Pairing a minibinder with a charged strand of a lipocalin-like protein

An exposed beta strand offers backbone hydrogen bonds to almost any strand that lines up beside it, so a binder needs its side chains to pick out one particular register. On this target, a lipocalin-like domain-containing protein from Prevotellaceae, the side chains available were mostly polar or charged. The chemical problem was to complement closely spaced acids and bases, with little greasy surface to bury.

The target sequence was: MFTSCGDDDSKTDDSQSWICGKWDVSVDVTNYENNKVVEHRTDRKGTAKFERNGTLSGFEDFTKWKLTANTLTVSGSKGNVSEKTFNISTDANNQIFTFTEEIETLKTNDSTSANGKIEKKCIKVYVFRKDYTYSSNKQ

The starting design, a 75-residue minibinder, was: MVEKFRFNRPLTWEDADRVAEELKKEYPGYKAELMKIFREEGTTWKIYLVDENGKRILVLVYDENGKLKKKKLLQ

Folding the sequences together gives this model.
């Protein structure tokens, strides 16, 4: 494995290099039933690592990443995980990036409601905050 | 019950971090997931130990007053 990125001409600041390193991951989760919030929680998931060779660890079971503009694609995994694509937003200094995932659970026939159906939805806001310990390793 | 993990007040993120660090000392090689859960009946907390495959193996549940309500090995 090799690259030519060690050249003295480092003026090329690829829009993707800022994501490399370690990130602390948290997820704000909101669960709805019939358009009413029934749970709000904040999950801290530990540290994810984005490597320059496209390797990803610490974010669910994904093993690969690709960033094109503000579109983050993650793929691979232990088991049967397909590709996912997220539209990310960053702060001014690329110290935080976020994206949202909406998961609509199918409507079910449930005799506990007046109309026999419960519509369930989950909105997840992922927040990645830069962990500087990786970026300080210059060896 | 877990004596190092008793509280008589609502937990903070710092408290949850301390519990997680103590659990990792007892179970080396595991990671922790921390959850702050806001419900109508009050804010509760869950602290999971997670194996290398992402499977949850242990949960601690704290109520809104910091009382440990559950410590359970998971299948």
């Amino acid at each position: 494995m090799f690259t030519s990125c060690g050249d003295d001409d480092s003026k090329t600041d690829d829009s993707q290099s800022w994501i490399c390193g370690k990130w602390d991951v948290s997820v704000d989760v909101t669960n709805y039933e019939n358009n009413k919030v029934v749970e709000h929680r904040t999950d801290r998931k530990g540290t994810a690592k984005f490597e320059r060779n496209g390797t990803l660890s610490g974010f669910e079971d994904f093993t690969k990443w690709k960033l094109t503009a503000n579109t983050l694609t993650v793929s691979g995994s232990k088991g049967n995980v397909s590709e996912k694509t997220f539209n990310i937003s960053t702060d001014a200094n690329n110290q935080i990036f976020t994206f949202t995932e909406e998961i609509e659970t199918l409507k079910t026939n449930d005799s506990t409601s007046a109309n026999g159906k419960i519509e369930k939805k989950c909105i997840k806001v992922y927040v990645f905050r830069k962990d500087y310990t990786y970026s300080s390793n210059k060896q | 019950m877990v004596e190092k993990f008793r509280f008589n007040r609502p937990l903070t993120w710092e408290d949850a971090d301390r519990v997680a660090e103590e659990l990792k000392k007892e179970y080396p090689g595991y990671k922790a997931e921390l959850m702050k859960i806001f419900r109508e009946e009050g804010t509760t907390w869950k602290i999971y130990l997670v194996d290398e495959n992402g499977k949850r193996i242990l949960v601690l549940v704290y109520d809104e007053n910091g009382k440990l309500k559950k410590k359970k090995l998971l299948q």

Binding effects described here, like the structures behind them, were computed and should not be taken as measurements.

The binder's first strand lay along the target's, with binder Leu34, Lys36 and Phe38 making backbone hydrogen bonds to target Arg44, Thr42 and His40, respectively. Between and beside them, binder Met35 rested against target Asp43 and binder Ile37 against target Glu39 and Arg41. Salt bridges joined binder Glu33 to target Lys45 and binder Arg39 to target Glu39. The binder's first helix added Trp13 and Asp17, both reaching target Arg44. Each variant below carried changes to the binder and was compared with the parent, meaning the best design up to that point.

The first variant, with leucine in place of Trp13 and valine in place of Ala32, was predicted to be severely damaging. The tryptophan had lain against target Thr42 and Arg44, while the alanine only grazed that arginine. The variant could not be placed reliably on the target. Losing a broad aromatic face was a plausible cause, although the valine may have contributed.

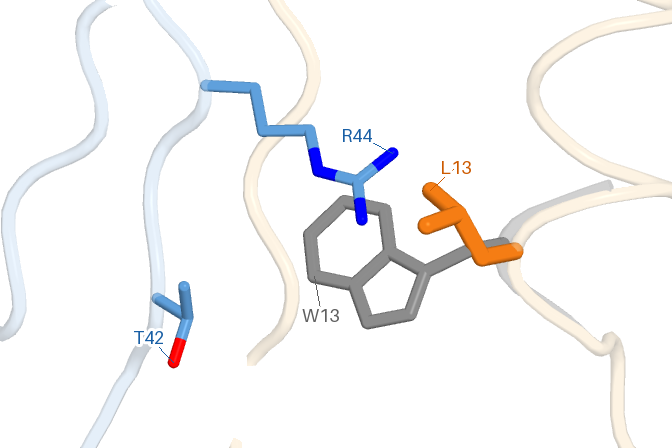
Leucine (orange, new) in place of Trp13 (gray, old) near target Thr42 and Arg44 (blue), with the variant laid onto the parent's pose. Dashes in these pictures mark polar contacts in a single prediction; the text counts only contacts that most of the models share.

Glycine in place of Asn53 was predicted to be tolerated, with essentially no effect. This loop position exchanged a glancing contact with target Lys78 for an equally faint one with target Asp61, suggesting that it carried little of the interface. The starting design remained the parent.

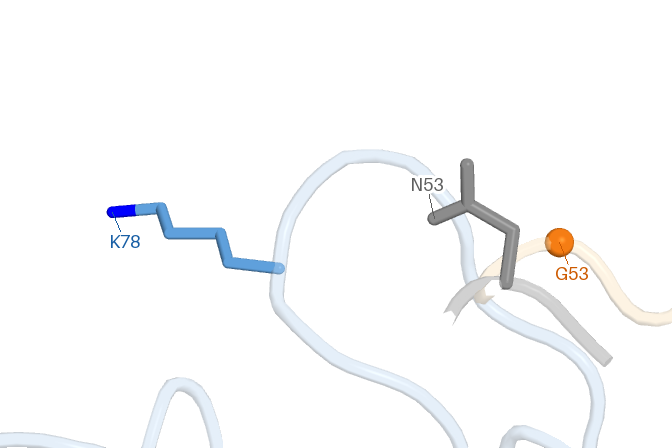
Glycine in place of Asn53, with target Lys78.

With tyrosine in place of Arg39, the predicted effect was strongly negative. The arginine had formed a salt bridge with target Glu39 at one end of the paired strands, and the variant had no dependable binding pose. Tyrosine can donate a hydrogen bond, but it lacks the positive charge that probably secured this end.

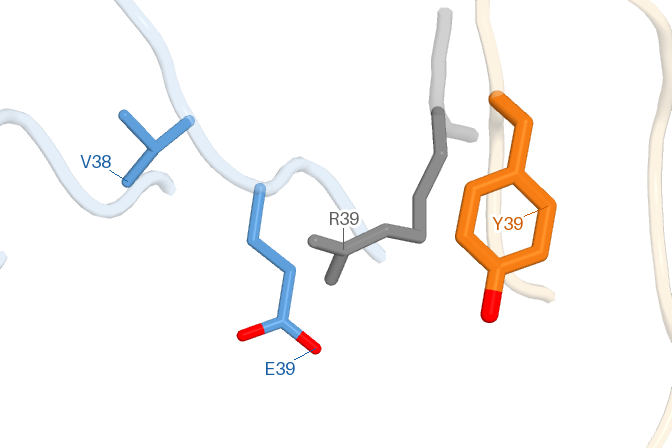
Tyrosine in place of Arg39, with target Val38 and Glu39.

Tyrosine in place of Met35 was predicted to be damaging. Methionine had packed against target Asp43, whereas the tyrosine variant's placement was uncertain. A rigid ring may have been harder to accommodate there than a flexible chain.

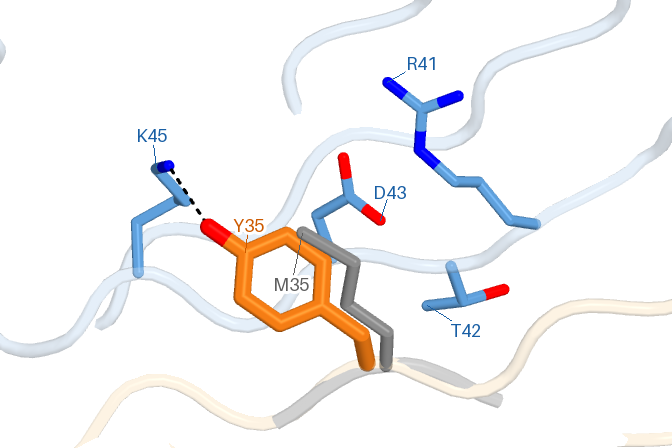
Tyrosine in place of Met35, with target Arg41, Thr42, Asp43 and Lys45.

The next variant combined leucine in place of Trp13 with threonine in place of Phe38, and its predicted effect was negative. In the parent, these aromatic side chains had covered target Thr42 and Arg44, and target His40, respectively. No trustworthy pose emerged without them, and this variant alone could not apportion the loss between the changes.

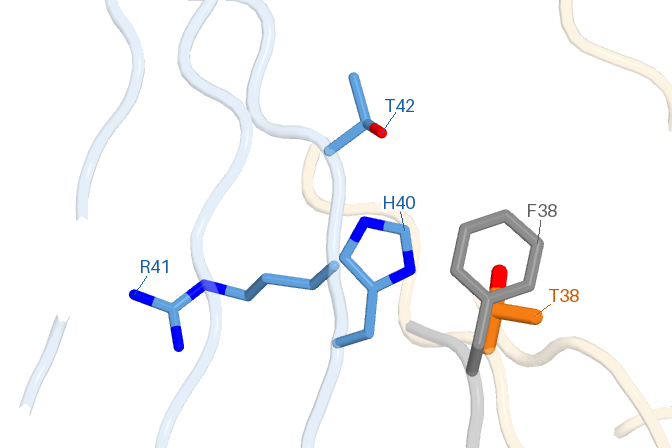
Threonine in place of Phe38 near target His40, Arg41 and Thr42, with the variant laid onto the parent's pose.

Aspartate in place of Met35 was predicted to be highly damaging. The model again failed to settle on a pose. Since the methionine had touched target Asp43, the change would have brought two carboxylates together, making charge repulsion a reasonable inference.

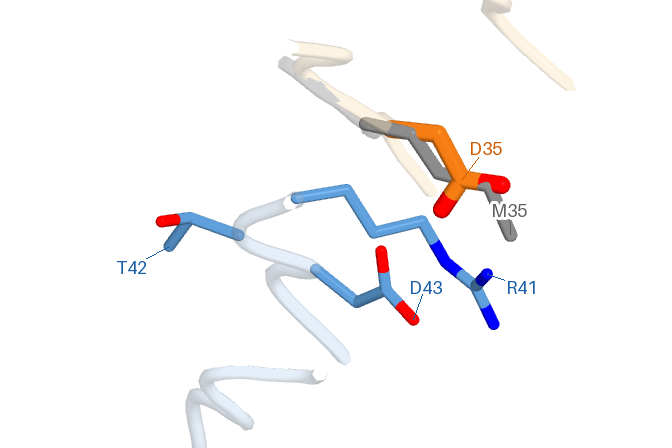
Aspartate in place of Met35 near target Arg41, Thr42 and Asp43, with the variant laid onto the parent's pose.

For alanine in place of Leu34, the predicted effect was negative. The backbone hydrogen bond to target Arg44 survived, so the contacts did not explain the loss. The larger side chain may have helped support the strand within the binder's own fold.

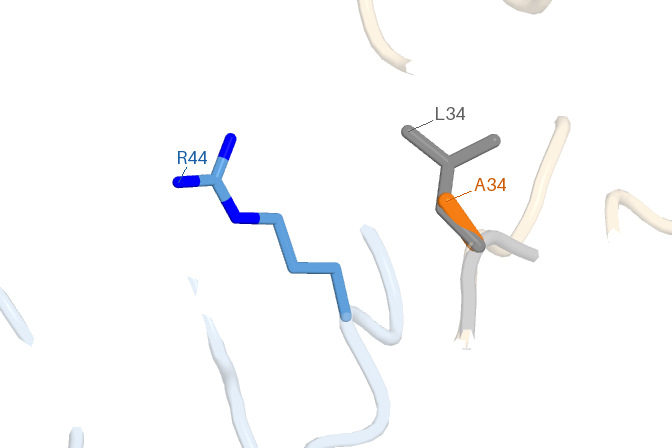
Alanine in place of Leu34, with target Arg44.

Valine in place of Leu34 was also predicted to be damaging, again with the backbone bond to target Arg44 intact. Valine favors beta strands much more than alanine does, yet both fell short. Their shared deficit, a shorter reach than leucine, was the more likely explanation.

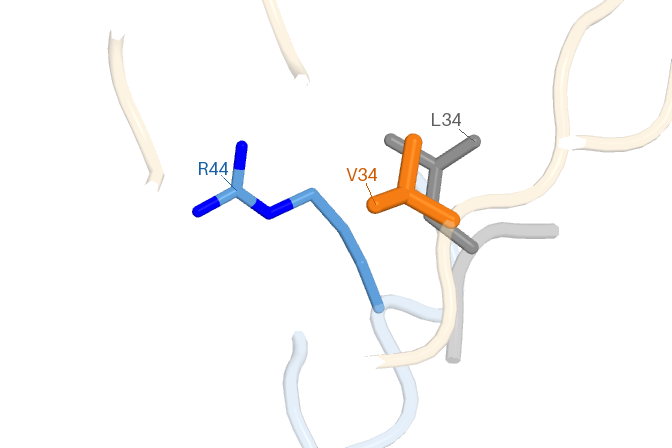
Valine in place of Leu34, with target Arg44.

Threonine in place of Phe38, this time alone, was predicted to be strongly advantageous, and the variant became the parent. The backbone hydrogen bond to target His40 remained while the packing against it disappeared. The contacts offered no clear reason for the gain, though the ring may have been an awkward fit. The result also pointed to leucine at binder position 13 as the liability in the earlier variant that paired it with this threonine.

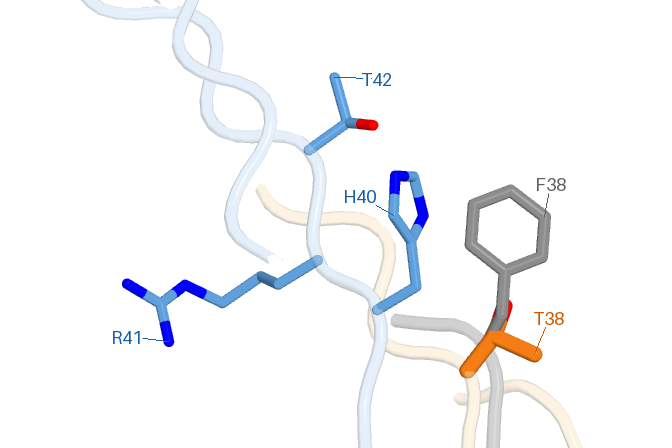
Threonine in place of Phe38, with target His40, Arg41 and Thr42.

Isoleucine in place of Met35, together with glutamate in place of Lys36, had a sharply negative predicted effect. Isoleucine touched target Arg41 as well as Asp43, and glutamate kept the backbone bond to target Thr42. Nothing in those contacts accounted for the decline, which could have come from the branched side chain, the charge reversal or both.

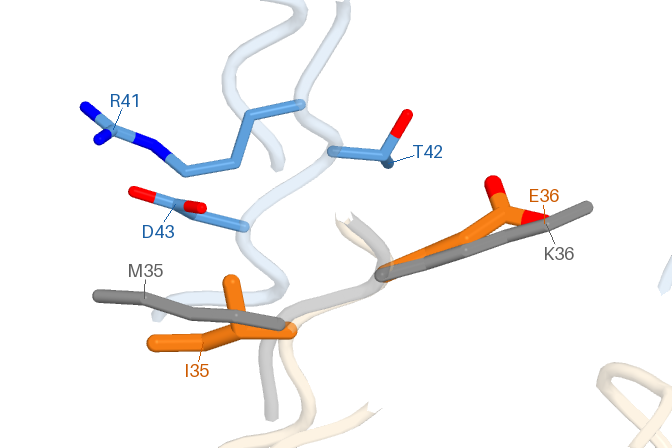
Isoleucine in place of Met35 and glutamate in place of Lys36, with target Arg41, Thr42 and Asp43.

A variant with glutamate in place of Asp17 and phenylalanine in place of Thr38 was predicted to be damaging. The longer acid still formed a salt bridge with target Arg44, and the restored ring packed against target His40 again. Undoing the earlier gain at binder position 38 could have been enough to explain the result, leaving the glutamate's own effect unresolved.

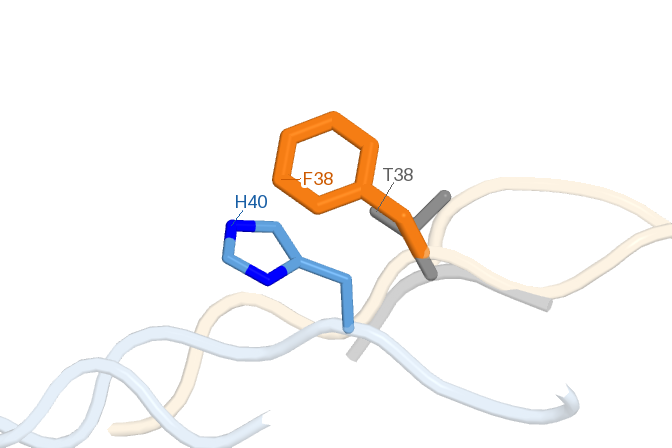
Phenylalanine in place of Thr38, with target His40.

With tyrosine in place of Trp13 and leucine in place of Glu14, the predicted effect was strongly negative. Tyrosine still touched target Arg44 but no longer Thr42, and binder position 14 had no persistent target contact in either form. The binder also shifted, and its Asp17 lost the salt bridge to target Arg44. The smaller ring may have positioned the helix less well, although an indirect effect of the leucine could not be excluded.

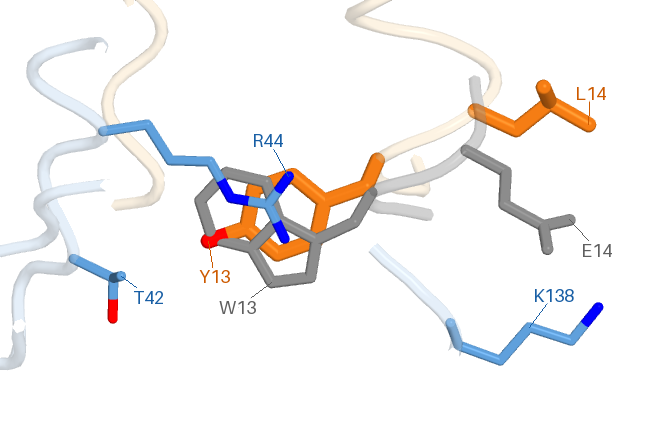
Tyrosine in place of Trp13 and leucine in place of Glu14, with target Thr42, Arg44 and Lys138.

Alanine in place of Leu34, now in the parent carrying Thr38, was once more predicted to be damaging. As before, the backbone bond to target Arg44 persisted. The same result in two backgrounds strengthened the inference that leucine's side chain mattered apart from that bond.

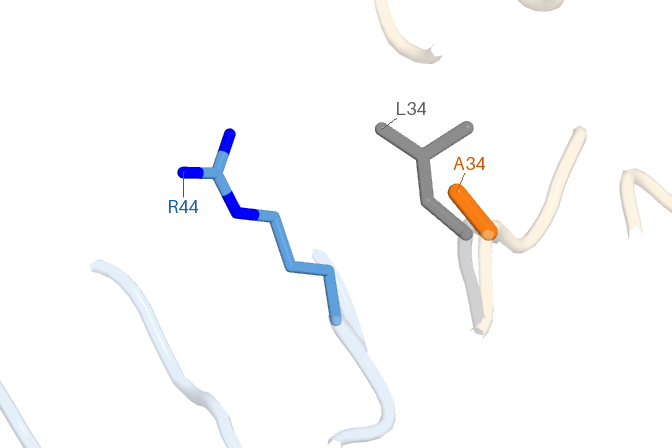
Alanine in place of Leu34, with target Arg44.

Histidine in place of Met35 and glutamine in place of Arg56 together had a negative predicted effect. Histidine kept the packing against target Asp43 and added a hydrogen bond to it. The loop change removed a positive charge from beside target Lys45, and binder Leu34 gained packing against target Arg44. All of this looked favorable, so the contacts left the outcome unexplained, and neither change could be singled out.

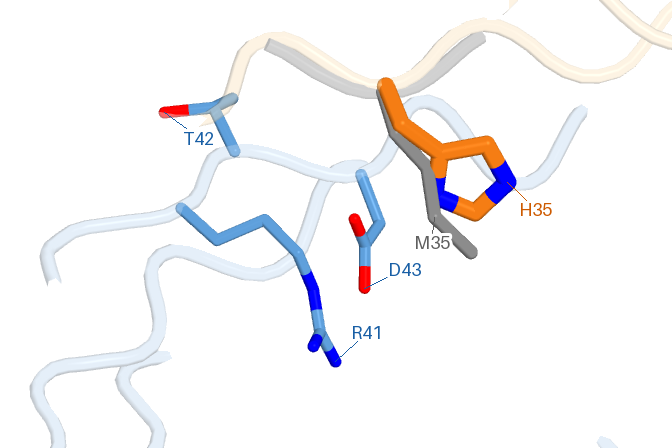
Histidine in place of Met35, with target Arg41, Thr42 and Asp43.

Glutamine in place of Met35 was predicted to be severely damaging. The binder adopted a different pose, with the glutamine against target Ile103 and Thr105 instead of Asp43. In this background, exchanging a nonpolar chain for an amide apparently left the original arrangement less secure.

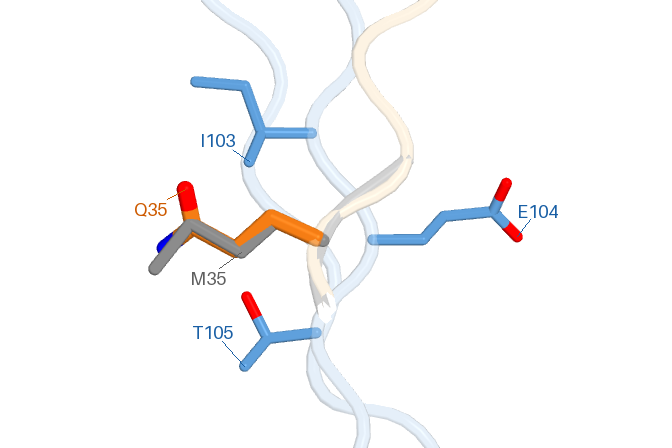
Glutamine in place of Met35 near target Ile103, Glu104 and Thr105, with the parent laid onto the new pose.

Glutamine in place of Met35 combined with methionine in place of Thr38 was predicted to be advantageous, and both changes passed into the new parent. Here glutamine packed against target Asp43 and hydrogen-bonded to it, as suits a neutral donor beside a carboxylate. Methionine kept the backbone bond to target His40 and restored packing against it, perhaps more comfortably than rigid phenylalanine had. Since the preceding variant differed only at binder position 38, the methionine evidently made the glutamine workable. Methionine was not tried there alone, so how much the glutamine added was unknown.

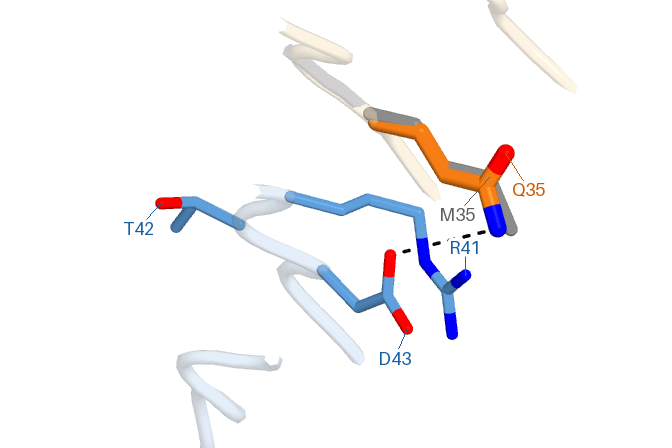
Glutamine in place of Met35, with target Arg41, Thr42 and Asp43.

For methionine in place of Gln35 with glutamine in place of Lys36, the predicted effect was negative. Methionine packed against target Arg41 and Asp43 but gave up the hydrogen bond to the aspartate. Binder position 36 retained its backbone bond to target Thr42, and binder Leu34 gained contact with target Arg44. The missing hydrogen bond could have been responsible, but so could the loss of the lysine.

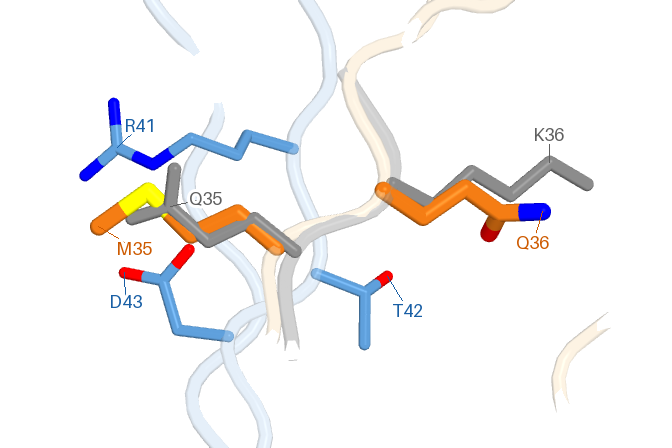
Methionine in place of Gln35 and glutamine in place of Lys36, with target Arg41, Thr42 and Asp43.

Glycine in place of Asp17 was predicted to be highly damaging. The salt bridge to target Arg44 vanished, the glycine made no lasting target contact, and the binder took up a different pose. The charge pair probably helped anchor the helix, though glycine also tends to destabilize helices.

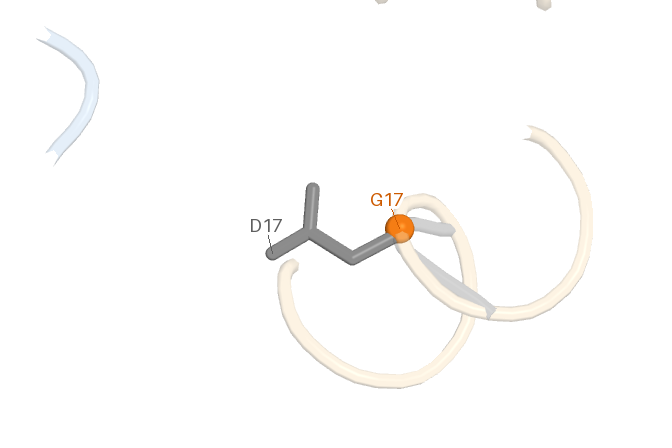
Glycine in place of Asp17, with the parent laid onto the new pose and no target residue near enough to draw.

Methionine in place of Arg39 had a strongly negative predicted effect. Arginine had both packed against target Glu39 and formed a salt bridge with it. Methionine preserved only the packing, and the pose shifted. Together with the earlier tyrosine, this suggested that the position needed charge as well as bulk.

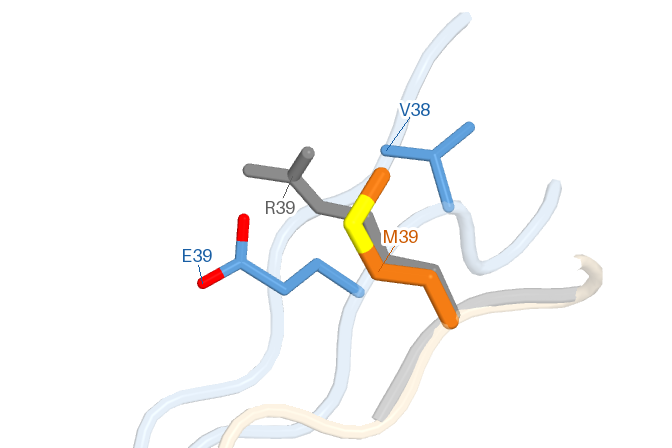
Methionine in place of Arg39, with target Val38 and Glu39.

The best design overall was therefore the one with glutamine in place of the original Met35 and methionine in place of the original Phe38. It was predicted to be far better than the start, with a confidently modelled interface.

Its sequence was: MVEKFRFNRPLTWEDADRVAEELKKEYPGYKAELQKIMREEGTTWKIYLVDENGKRILVLVYDENGKLKKKKLLQ

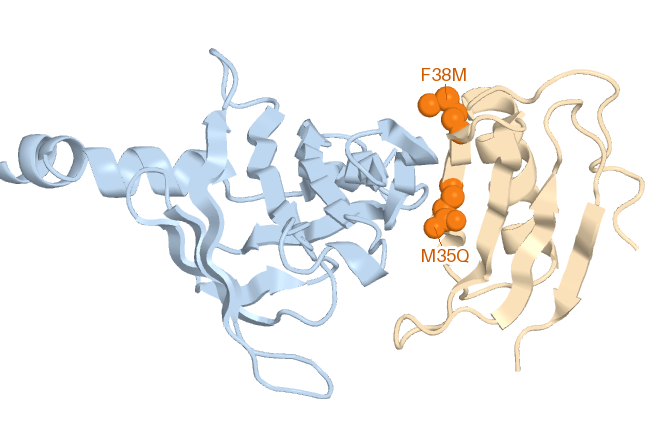
The whole final complex, with the target in pale blue, the binder in pale orange and the side chains that differ from the start as orange spheres.

The predictions favored a binder strand paired through positions 34, 36 and 38 with target Arg44, Thr42 and His40, and flanked by complementary charges: binder Arg39 for target Glu39, and an acid at binder position 17 for target Arg44. They favored the broad ring of binder Trp13 over target Thr42 and Arg44, and leucine over shorter side chains at binder position 34. Binder Lys36 seemed worth keeping, though it was only changed alongside its neighbor. Binder Ile37 and Glu33, the latter now packing against target Lys45, were never varied.

The room for predicted improvement lay at binder positions 35 and 38, which were best chosen together. Facing target Asp43 and His40, the predictions preferred flexible glutamine with methionine, followed by methionine with threonine. They argued against an acid or a ring at 35, phenylalanine at 38, and glutamine at 35 alongside threonine at 38, as well as against giving up either flanking charge.